User: What chemical problem does this site on the DUF1508 domain-containing protein from Clostridiaceae pose for a nanobody?

Target: MAFFQVKLNPSGRFYFVFCHQEDFSMVSRSYADRAQLEESIVQLRKFSDLYEIIDRHPPAFYPCFLIHKECSGQVFFQAYGLKGDLIMTSMPFHTLAECQKAIAALKQRAKDSKVQDLT

Starting nanobody: QVQLVETGGGLVQPGGSLRLSCAASGFTFSSRIMGWARQVPGKGLEWVSYISTDGTAYYQDSVKGRFTISRDNAKSTVYLQMNSLKPEDTAVYYCATLLGRTGNLDAYESWGQGTQVTVSS

Computed backbone of the complex, before any changes:
Amino acid sequence: MAFFQVKLNPSGRFYFVFCHQEDFSMVSRSYADRAQLEESIVQLRKFSDLYEIIDRHPPAFYPCFLIHKECSGQVFFQAYGLKGDLIMTSMPFHTLAECQKAIAALKQRAKDSKVQDLT
Amino acid sequence: QVQLVETGGGLVQPGGSLRLSCAASGFTFSSRIMGWARQVPGKGLEWVSYISTDGTAYYQDSVKGRFTISRDNAKSTVYLQMNSLKPEDTAVYYCATLLGRTGNLDAYESWGQGTQVTVSS
């Protein structure tokens, strides 16, 4: 089961998380207003299946999923939208294969994921 | 399902000490980075400290040497020992879960309700 959750942080800014079963989660950047947050969720739901997966910095193409490899061997990814804006950051994974599987799950599930309003 | 409940706030004189506790439930506590942030009147939300799953602690410069973060995985609890408190430490303190090792508040997944700390003579 995969879903988005819309939340408020203590300073009153909106953010959302994406949860895929109990496998992984991602957190969005914060937004001053809900409309901007909703545009980002729509972008992920409608278009993230078409995003390029890029592992070189800076990315040559937007929109994309950008993979980060840390010296520790941990890997995480970020989703960047059409205008090059950061949308979400994933939890870290132990391996590149786990990270790639999480990207594939997001691309497969985002369009049918429910949006829970926890504000 | 994630719940974070802070306790231990209160009124203290400058130079005093307080110990905050955050009881956690609804997730595997030992697998998560835990942290504290504070909402400072007139300045907004800022990070204070976080502690990794292996127990490594990180601190904002303004609290380093005065504050100590610790965790008890058996009790699913994270603590913040605050010594040598100053009036500028006055804030609502929040417990949080983090997705990564960073002071960037945009990496914070879940937040507690907050506990007030007031340092006043």

Reply: Its strands and loops mix nonpolar side chains with polar ones, so a binder must cover greasy patches without stranding hydrogen-bonding groups. The structures and binding outcomes here are all computed, with no experimental test behind them.

Numbering runs sequentially along each chain. In the nanobody's CDR3 loop, Leu99 lies against target Met26, Val27 and Met91, and Asp106 hydrogen-bonds to target Ser30. Binder Glu109 touches target Val27 and hydrogen-bonds to Ser25 and, through the backbone, Tyr15. Framework residues Leu45, Tyr94 and Trp111 gather around target Pro10. This design is the current lead until another beats it.

User: For binding, is Y108W an upgrade or a downgrade?

Reply: A large predicted downgrade. Tyr108, in CDR3, only grazes target Tyr15 and Val27, yet with the bulkier tryptophan no reliable binding arrangement emerges. Such light contacts don't explain the loss.

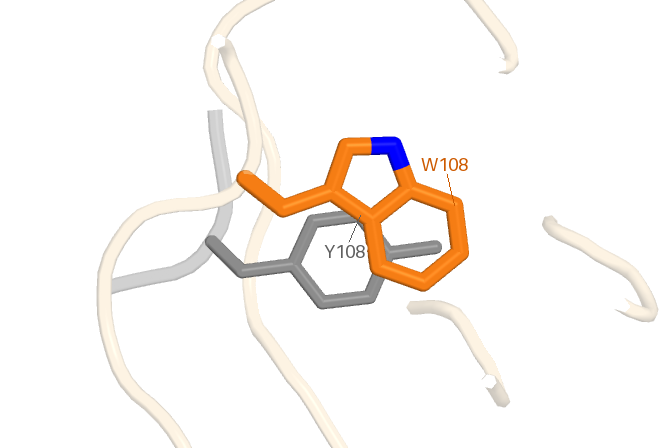
Close-up of Y108W, with the old side chain gray and the new one orange; target residues, blue in these views, are too distant to appear here. These views use one predicted model apiece and draw its polar contacts as dashes; only those that persist from model to model count as bonds in the text.

User: Would I regret ordering S31K, L99V, G103T and E109D together?

Reply: Probably; predicted binding gets worse. Binder Ser31 in CDR1 and Gly103 in CDR3 have no lasting target contact, but Leu99 and Glu109 do, and both get shorter. The complex becomes uncertain, perhaps from lost reach, though no single mutation can be blamed.

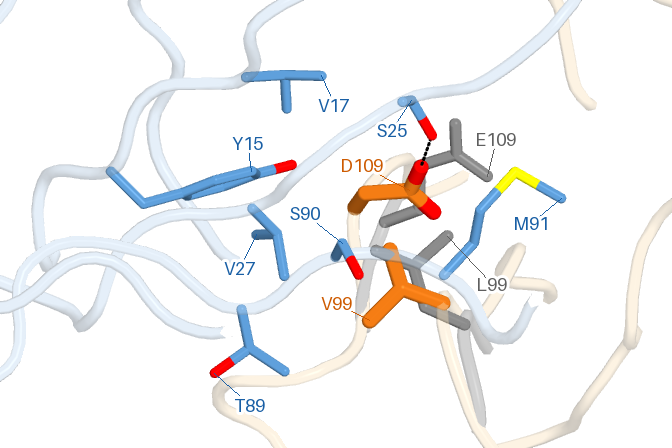
L99V and E109D, with target Tyr15, Ser25, Val27 and Met91.

User: Could L99Q with S110Q weaken the interaction?

Reply: Yes, it likely weakens it greatly, leaving no dependable fit. Ser110 in CDR3 just brushes target Lys7 and Tyr15. Glutamine at 99 brings a polar amide to the greasy Met26, Val27 and Met91 patch, a plausible cost that this step doesn't isolate.

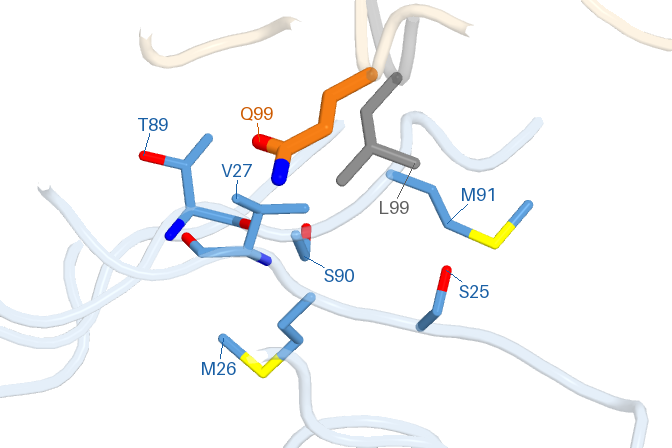
L99Q laid onto the earlier design's pose, with target Met26, Val27 and Met91.

User: What happens to binding with D106N and Y108K?

Reply: It likely drops sharply. The binder group that hydrogen-bonds to target Ser30 loses its negative charge, while a flexible cation replaces the ring at 108. The nanobody has no clear placement, and either mutation could be responsible.

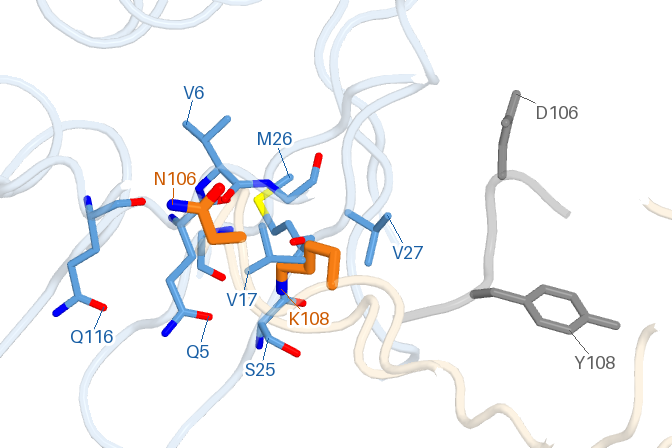
Y108K and D106N laid onto the earlier pose, with target Lys7, Val17 and Val27.

User: Does Y108S undermine what the current lead does well?

Reply: Yes, severely, according to the prediction. Serine keeps a hydroxyl but drops the ring, and no convincing complex forms. Since both a larger and a smaller residue fare badly, Tyr108 may help shape CDR3 in a way its faint target contacts don't reveal.

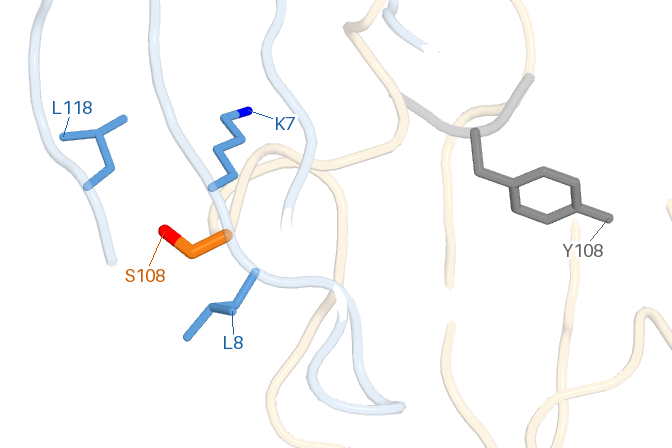
Y108S laid onto the earlier pose, with target Lys7, Leu8 and Leu118.

User: Is D106P with Y108F an upgrade or a downgrade?

Reply: A steep computed downgrade, with no settled binding mode. Proline constrains the loop backbone and lacks a side chain able to hydrogen-bond to target Ser30. Phenylalanine removes only the hydroxyl at 108, but this pairing can't tell us whether that hydroxyl matters.

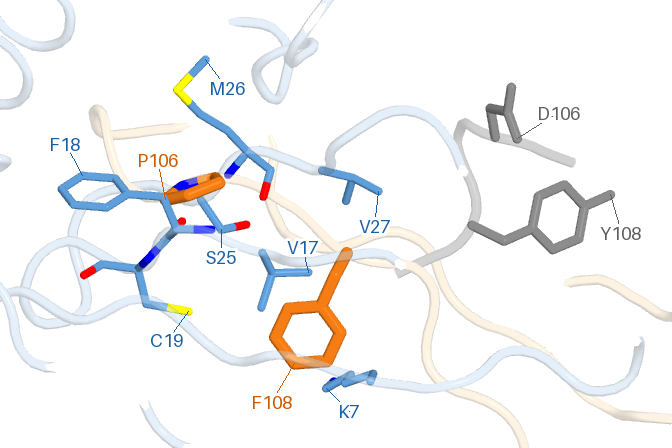
D106P and Y108F laid onto the earlier pose, with target Val17, Ser25 and Val27.

User: Is L99S something I'd regret ordering?

Reply: Probably; modelled binding gets much worse, and the docking becomes unreliable. This step isolates position 99. A small, polar serine presumably can't cover target Met26, Val27 and Met91 as leucine does, giving up the benefit of burying them away from water.

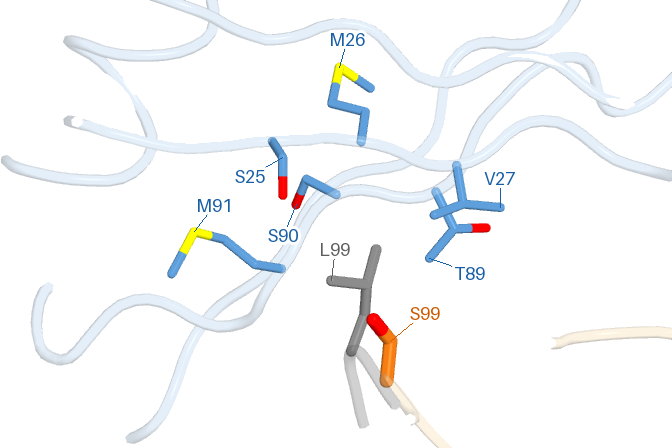
L99S laid onto the earlier pose, with target Met26, Val27 and Met91.

User: Could D106N with S110R weaken the interaction?

Reply: Yes, it likely does, and the binding geometry is left in doubt. The binder loses a negative charge beside target Ser30 and gains a positive one near target Lys7. Repulsion from that lysine is possible, but the two effects can't be separated.

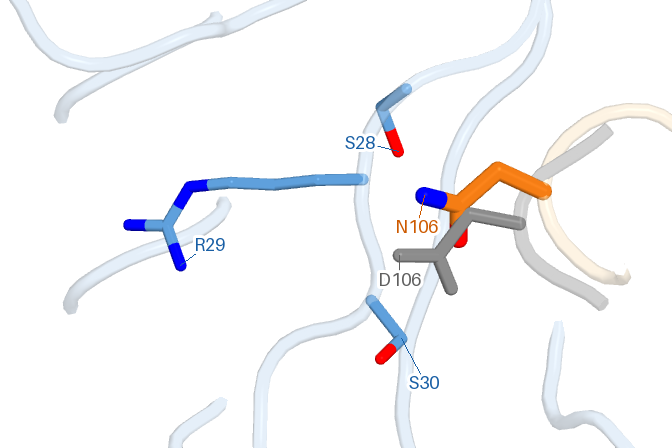
D106N, with target Ser28, Arg29 and Ser30.

User: What happens to binding with L99Q and S110G?

Reply: It likely falls a long way, with no trustworthy complex. Glycine removes the side chain near target Lys7 and Tyr15. Glutamine at 99 has now fared badly with two different partners, which casts suspicion on its polarity.

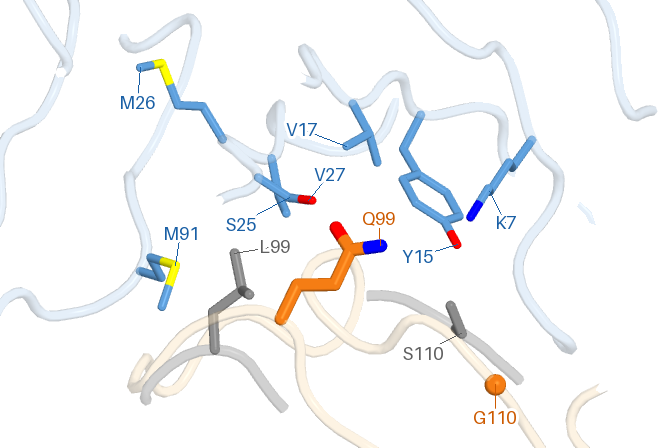
L99Q and S110G, with target Lys7, Tyr15, Val27 and Met91.

User: Does L98G undermine the current lead?

Reply: No, it is predicted to build on it, and this variant becomes the current lead. Neither leucine nor glycine at this CDR3 position holds a target contact, but the neighbors gain some. Binder Leu99 reaches target Ser90, Arg101 meets target Phe76, and Asp106 adds a hydrogen bond to the backbone of target Ser30. Less bulk or a freer backbone may let the loop settle better.

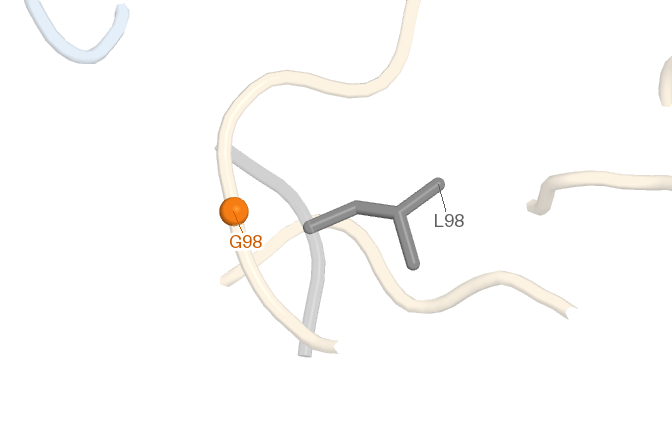
L98G, with no target residue close enough to be drawn.

User: With Gly98 in place, is E109D an upgrade or a downgrade?

Reply: A predicted downgrade. In the current lead, Glu109 makes backbone hydrogen bonds to target Lys7 and Tyr15, touches Val17 and Val27, and hydrogen-bonds to Ser25. Aspartate keeps the backbone bonds and Val27 but loses Ser25 and Val17. The charge is the same and the side chain one carbon shorter, so reach appears to matter.

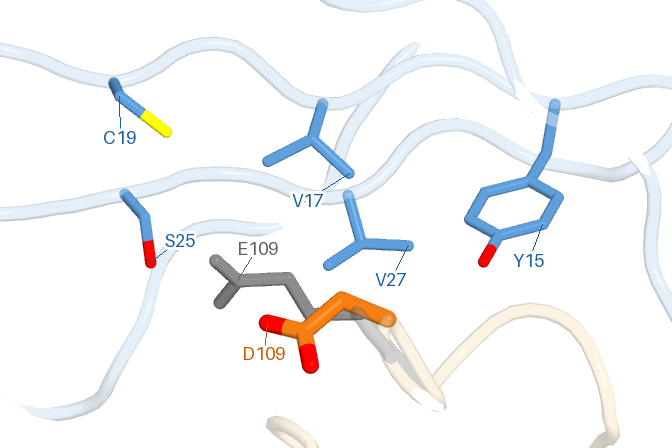
E109D, with target Tyr15, Val17, Ser25 and Val27.

User: Would I regret ordering R32K, T53S, L99A and S110K together?

Reply: Probably; expected binding is far worse, with no credible placement. Binder Arg32 in CDR1 skims target Ser25, and Thr53 in CDR2 has no regular contact. Likelier culprits are alanine, which shrinks the side chain against target Ser90 and Met91, and lysine at 110, which replaces a serine now hydrogen-bonded to target Lys7. Neither is isolated here.

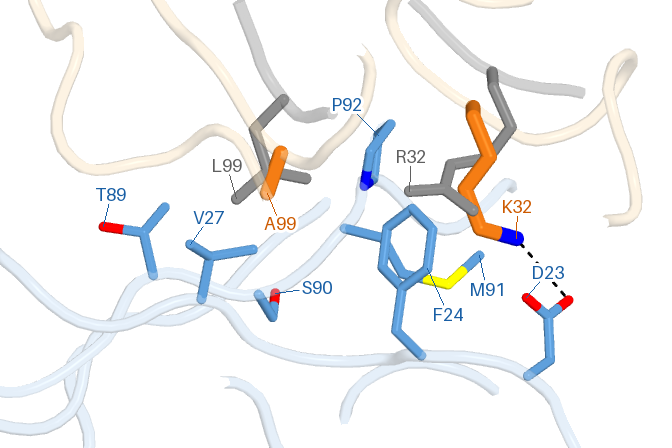
L99A and R32K, with target Phe24, Val27, Ser90 and Met91.

User: Could L99Y, A107E, Y108D and S110F together weaken the interaction?

Reply: Yes, the predicted weakening is large, and the arrangement is unresolved. Two acids replace CDR3 residues that lightly touch target Val27, and phenylalanine can't keep the Ser110 side chain's hydrogen bonding toward target Lys7. With so much changed, this says little about a ring at 99 beside target Ser90 and Met91.

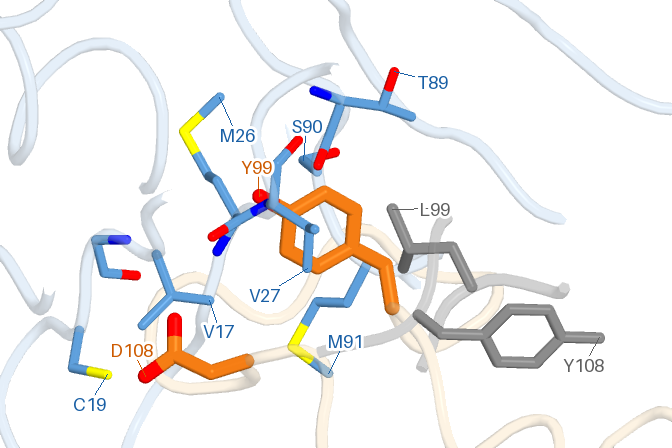
L99Y and Y108D laid onto the earlier pose, with target Val27, Ser90 and Met91.

User: What happens to binding with Y108E alone?

Reply: It likely goes down heavily. A carboxylate replaces the ring at the fringe of target Tyr15 and Val27, and no well-defined complex remains. Large, small and charged replacements have each fared badly alone, consistent with a structural role for tyrosine.

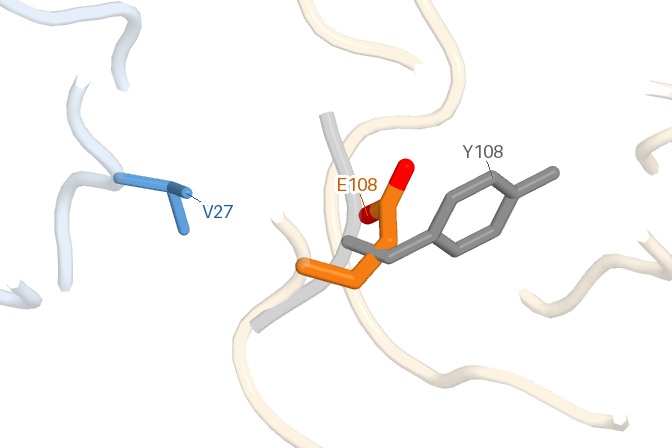
Y108E, with target Val27.

User: Does L99Q by itself undermine the current lead?

Reply: Yes, badly, in the modelling. Leucine's contacts with target Ser90 and Met91 give way to an uncertain fit. Glutamine is roughly leucine's size, so this step suggests that position 99 needs nonpolar character as well as bulk.

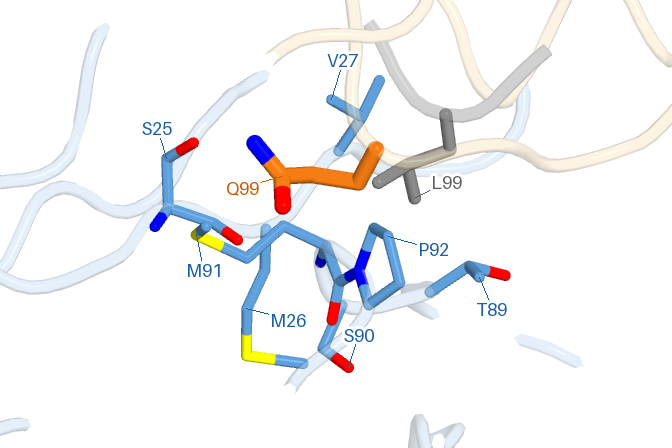
L99Q laid onto the earlier pose, with target Val27, Ser90 and Met91.

User: Is R32E with S110D an upgrade or a downgrade?

Reply: A major predicted downgrade. The charge near target Ser25 reverses, and an acid replaces the serine bonded to target Lys7. Aspartate might in principle pair with that lysine, but no reliable complex supports the idea, and either mutation could carry the cost.

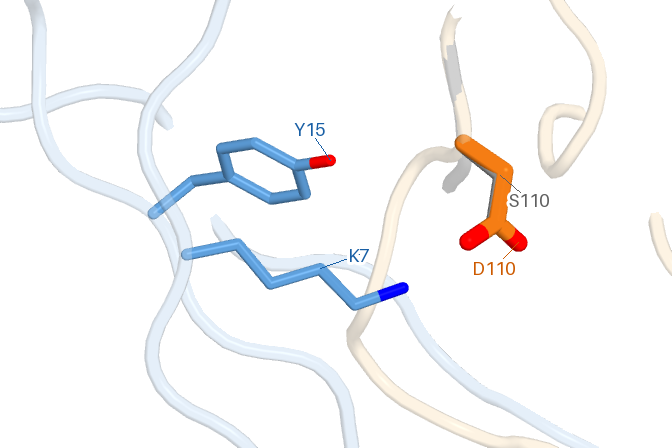
S110D laid onto the earlier pose, with target Lys7 and Tyr15.

User: Would I regret ordering I33T with A107L?

Reply: No, predicted binding improves, and both join Gly98 in the current lead. Position 33 in CDR1 has no sustained target contact before or after. Ala107 only grazes target Val27, whereas the longer leucine rests against target Thr89. Binder Arg101 also gains a salt bridge with target Glu70, while Asp106 loses its snug contact with target Ser30 and its bond to that residue's backbone. Leucine's added coverage may help, but the credit belongs to the pair.

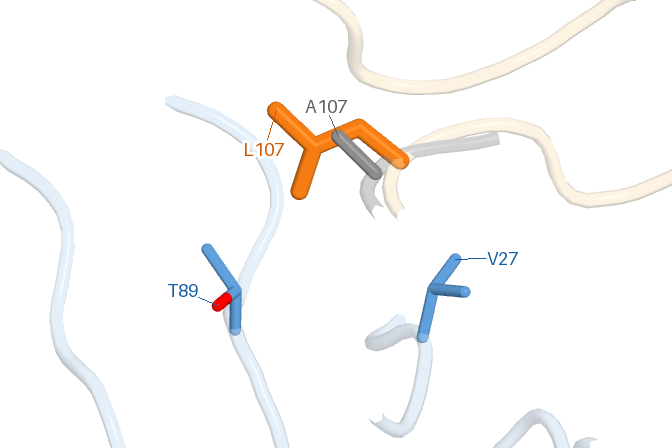
A107L, with target Val27 and Thr89.

User: Could S31K, R32K, L99F and D106Q together weaken the interaction?

Reply: Unlikely; they are predicted to strengthen it, and all are carried forward. Leu99 in the current lead touches target Met26, Val27 and Met91; phenylalanine keeps those and adds Ser90 and Pro92. Gln106 gives up aspartate's hydrogen bond to target Ser30 and leans against target Arg29. Binder Lys31 makes no lasting contact, Lys32 only brushes target Ser25, and Arg101 loses touch with target Phe76. A broad nonpolar ring plausibly suits the patch, though this step can't assign it the gain.

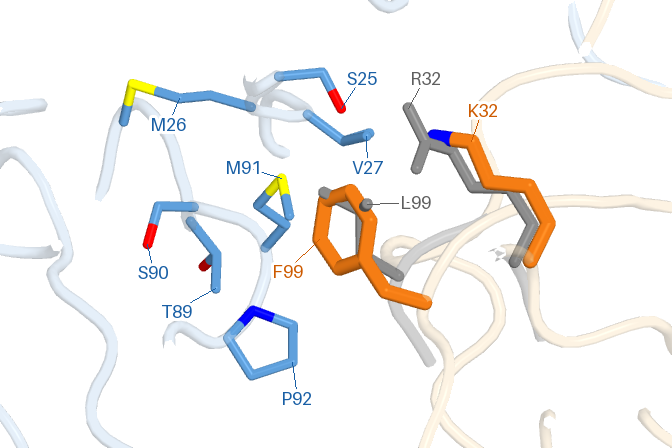
L99F and R32K, with target Met26, Val27, Ser90, Met91 and Pro92.

User: Which design comes out best overall?

Reply: The one carrying S31K, R32K, I33T, L98G, L99F, D106Q and A107L. Its predicted binding is far better than the starting nanobody's, and its interface is modelled with confidence.

Best design: QVQLVETGGGLVQPGGSLRLSCAASGFTFSKKTMGWARQVPGKGLEWVSYISTDGTAYYQDSVKGRFTISRDNAKSTVYLQMNSLKPEDTAVYYCATGFGRTGNLQLYESWGQGTQVTVSS

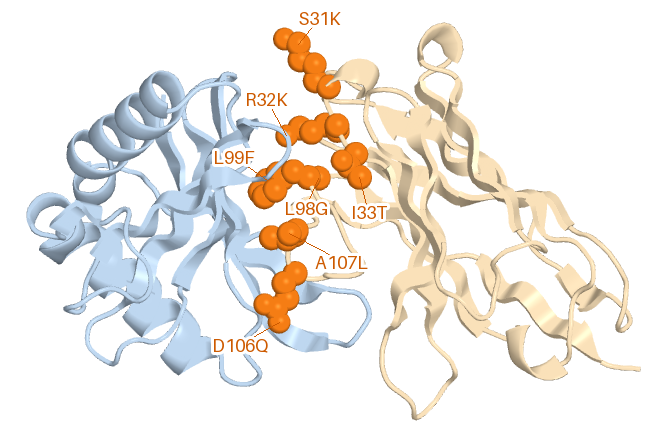
The whole final complex, with the target pale blue, the binder pale orange and side chains that differ from the start as orange spheres.

User: So what does this target want from a binder?

Reply: The predictions favor a sizeable nonpolar side chain at binder position 99, leucine or phenylalanine, over the target patch around Met26, Val27 and Met91. They favor glutamate at 109, long enough to reach target Ser25 while backbone bonds hold Lys7 and Tyr15. Glycine is preferred to leucine at 98, and tyrosine to every replacement tried alone at 108, both apparently for indirect reasons.

The best model has further contacts whose individual worth is untested. Binder Arg101 pairs with target Glu70 and hydrogen-bonds to Gln74, Gln106 meets Arg29, Leu107 meets Thr89, and Ser110 hydrogen-bonds to Lys7. Framework Leu45, Tyr94 and Trp111 surround target Pro10, with Trp111 also touching Asn9 and Tyr15.

The predictions argue against small or polar residues at 99, shortening Glu109 and replacing Tyr108. Ser110 is also safer left alone, although its replacements only ever lose in company with other mutations.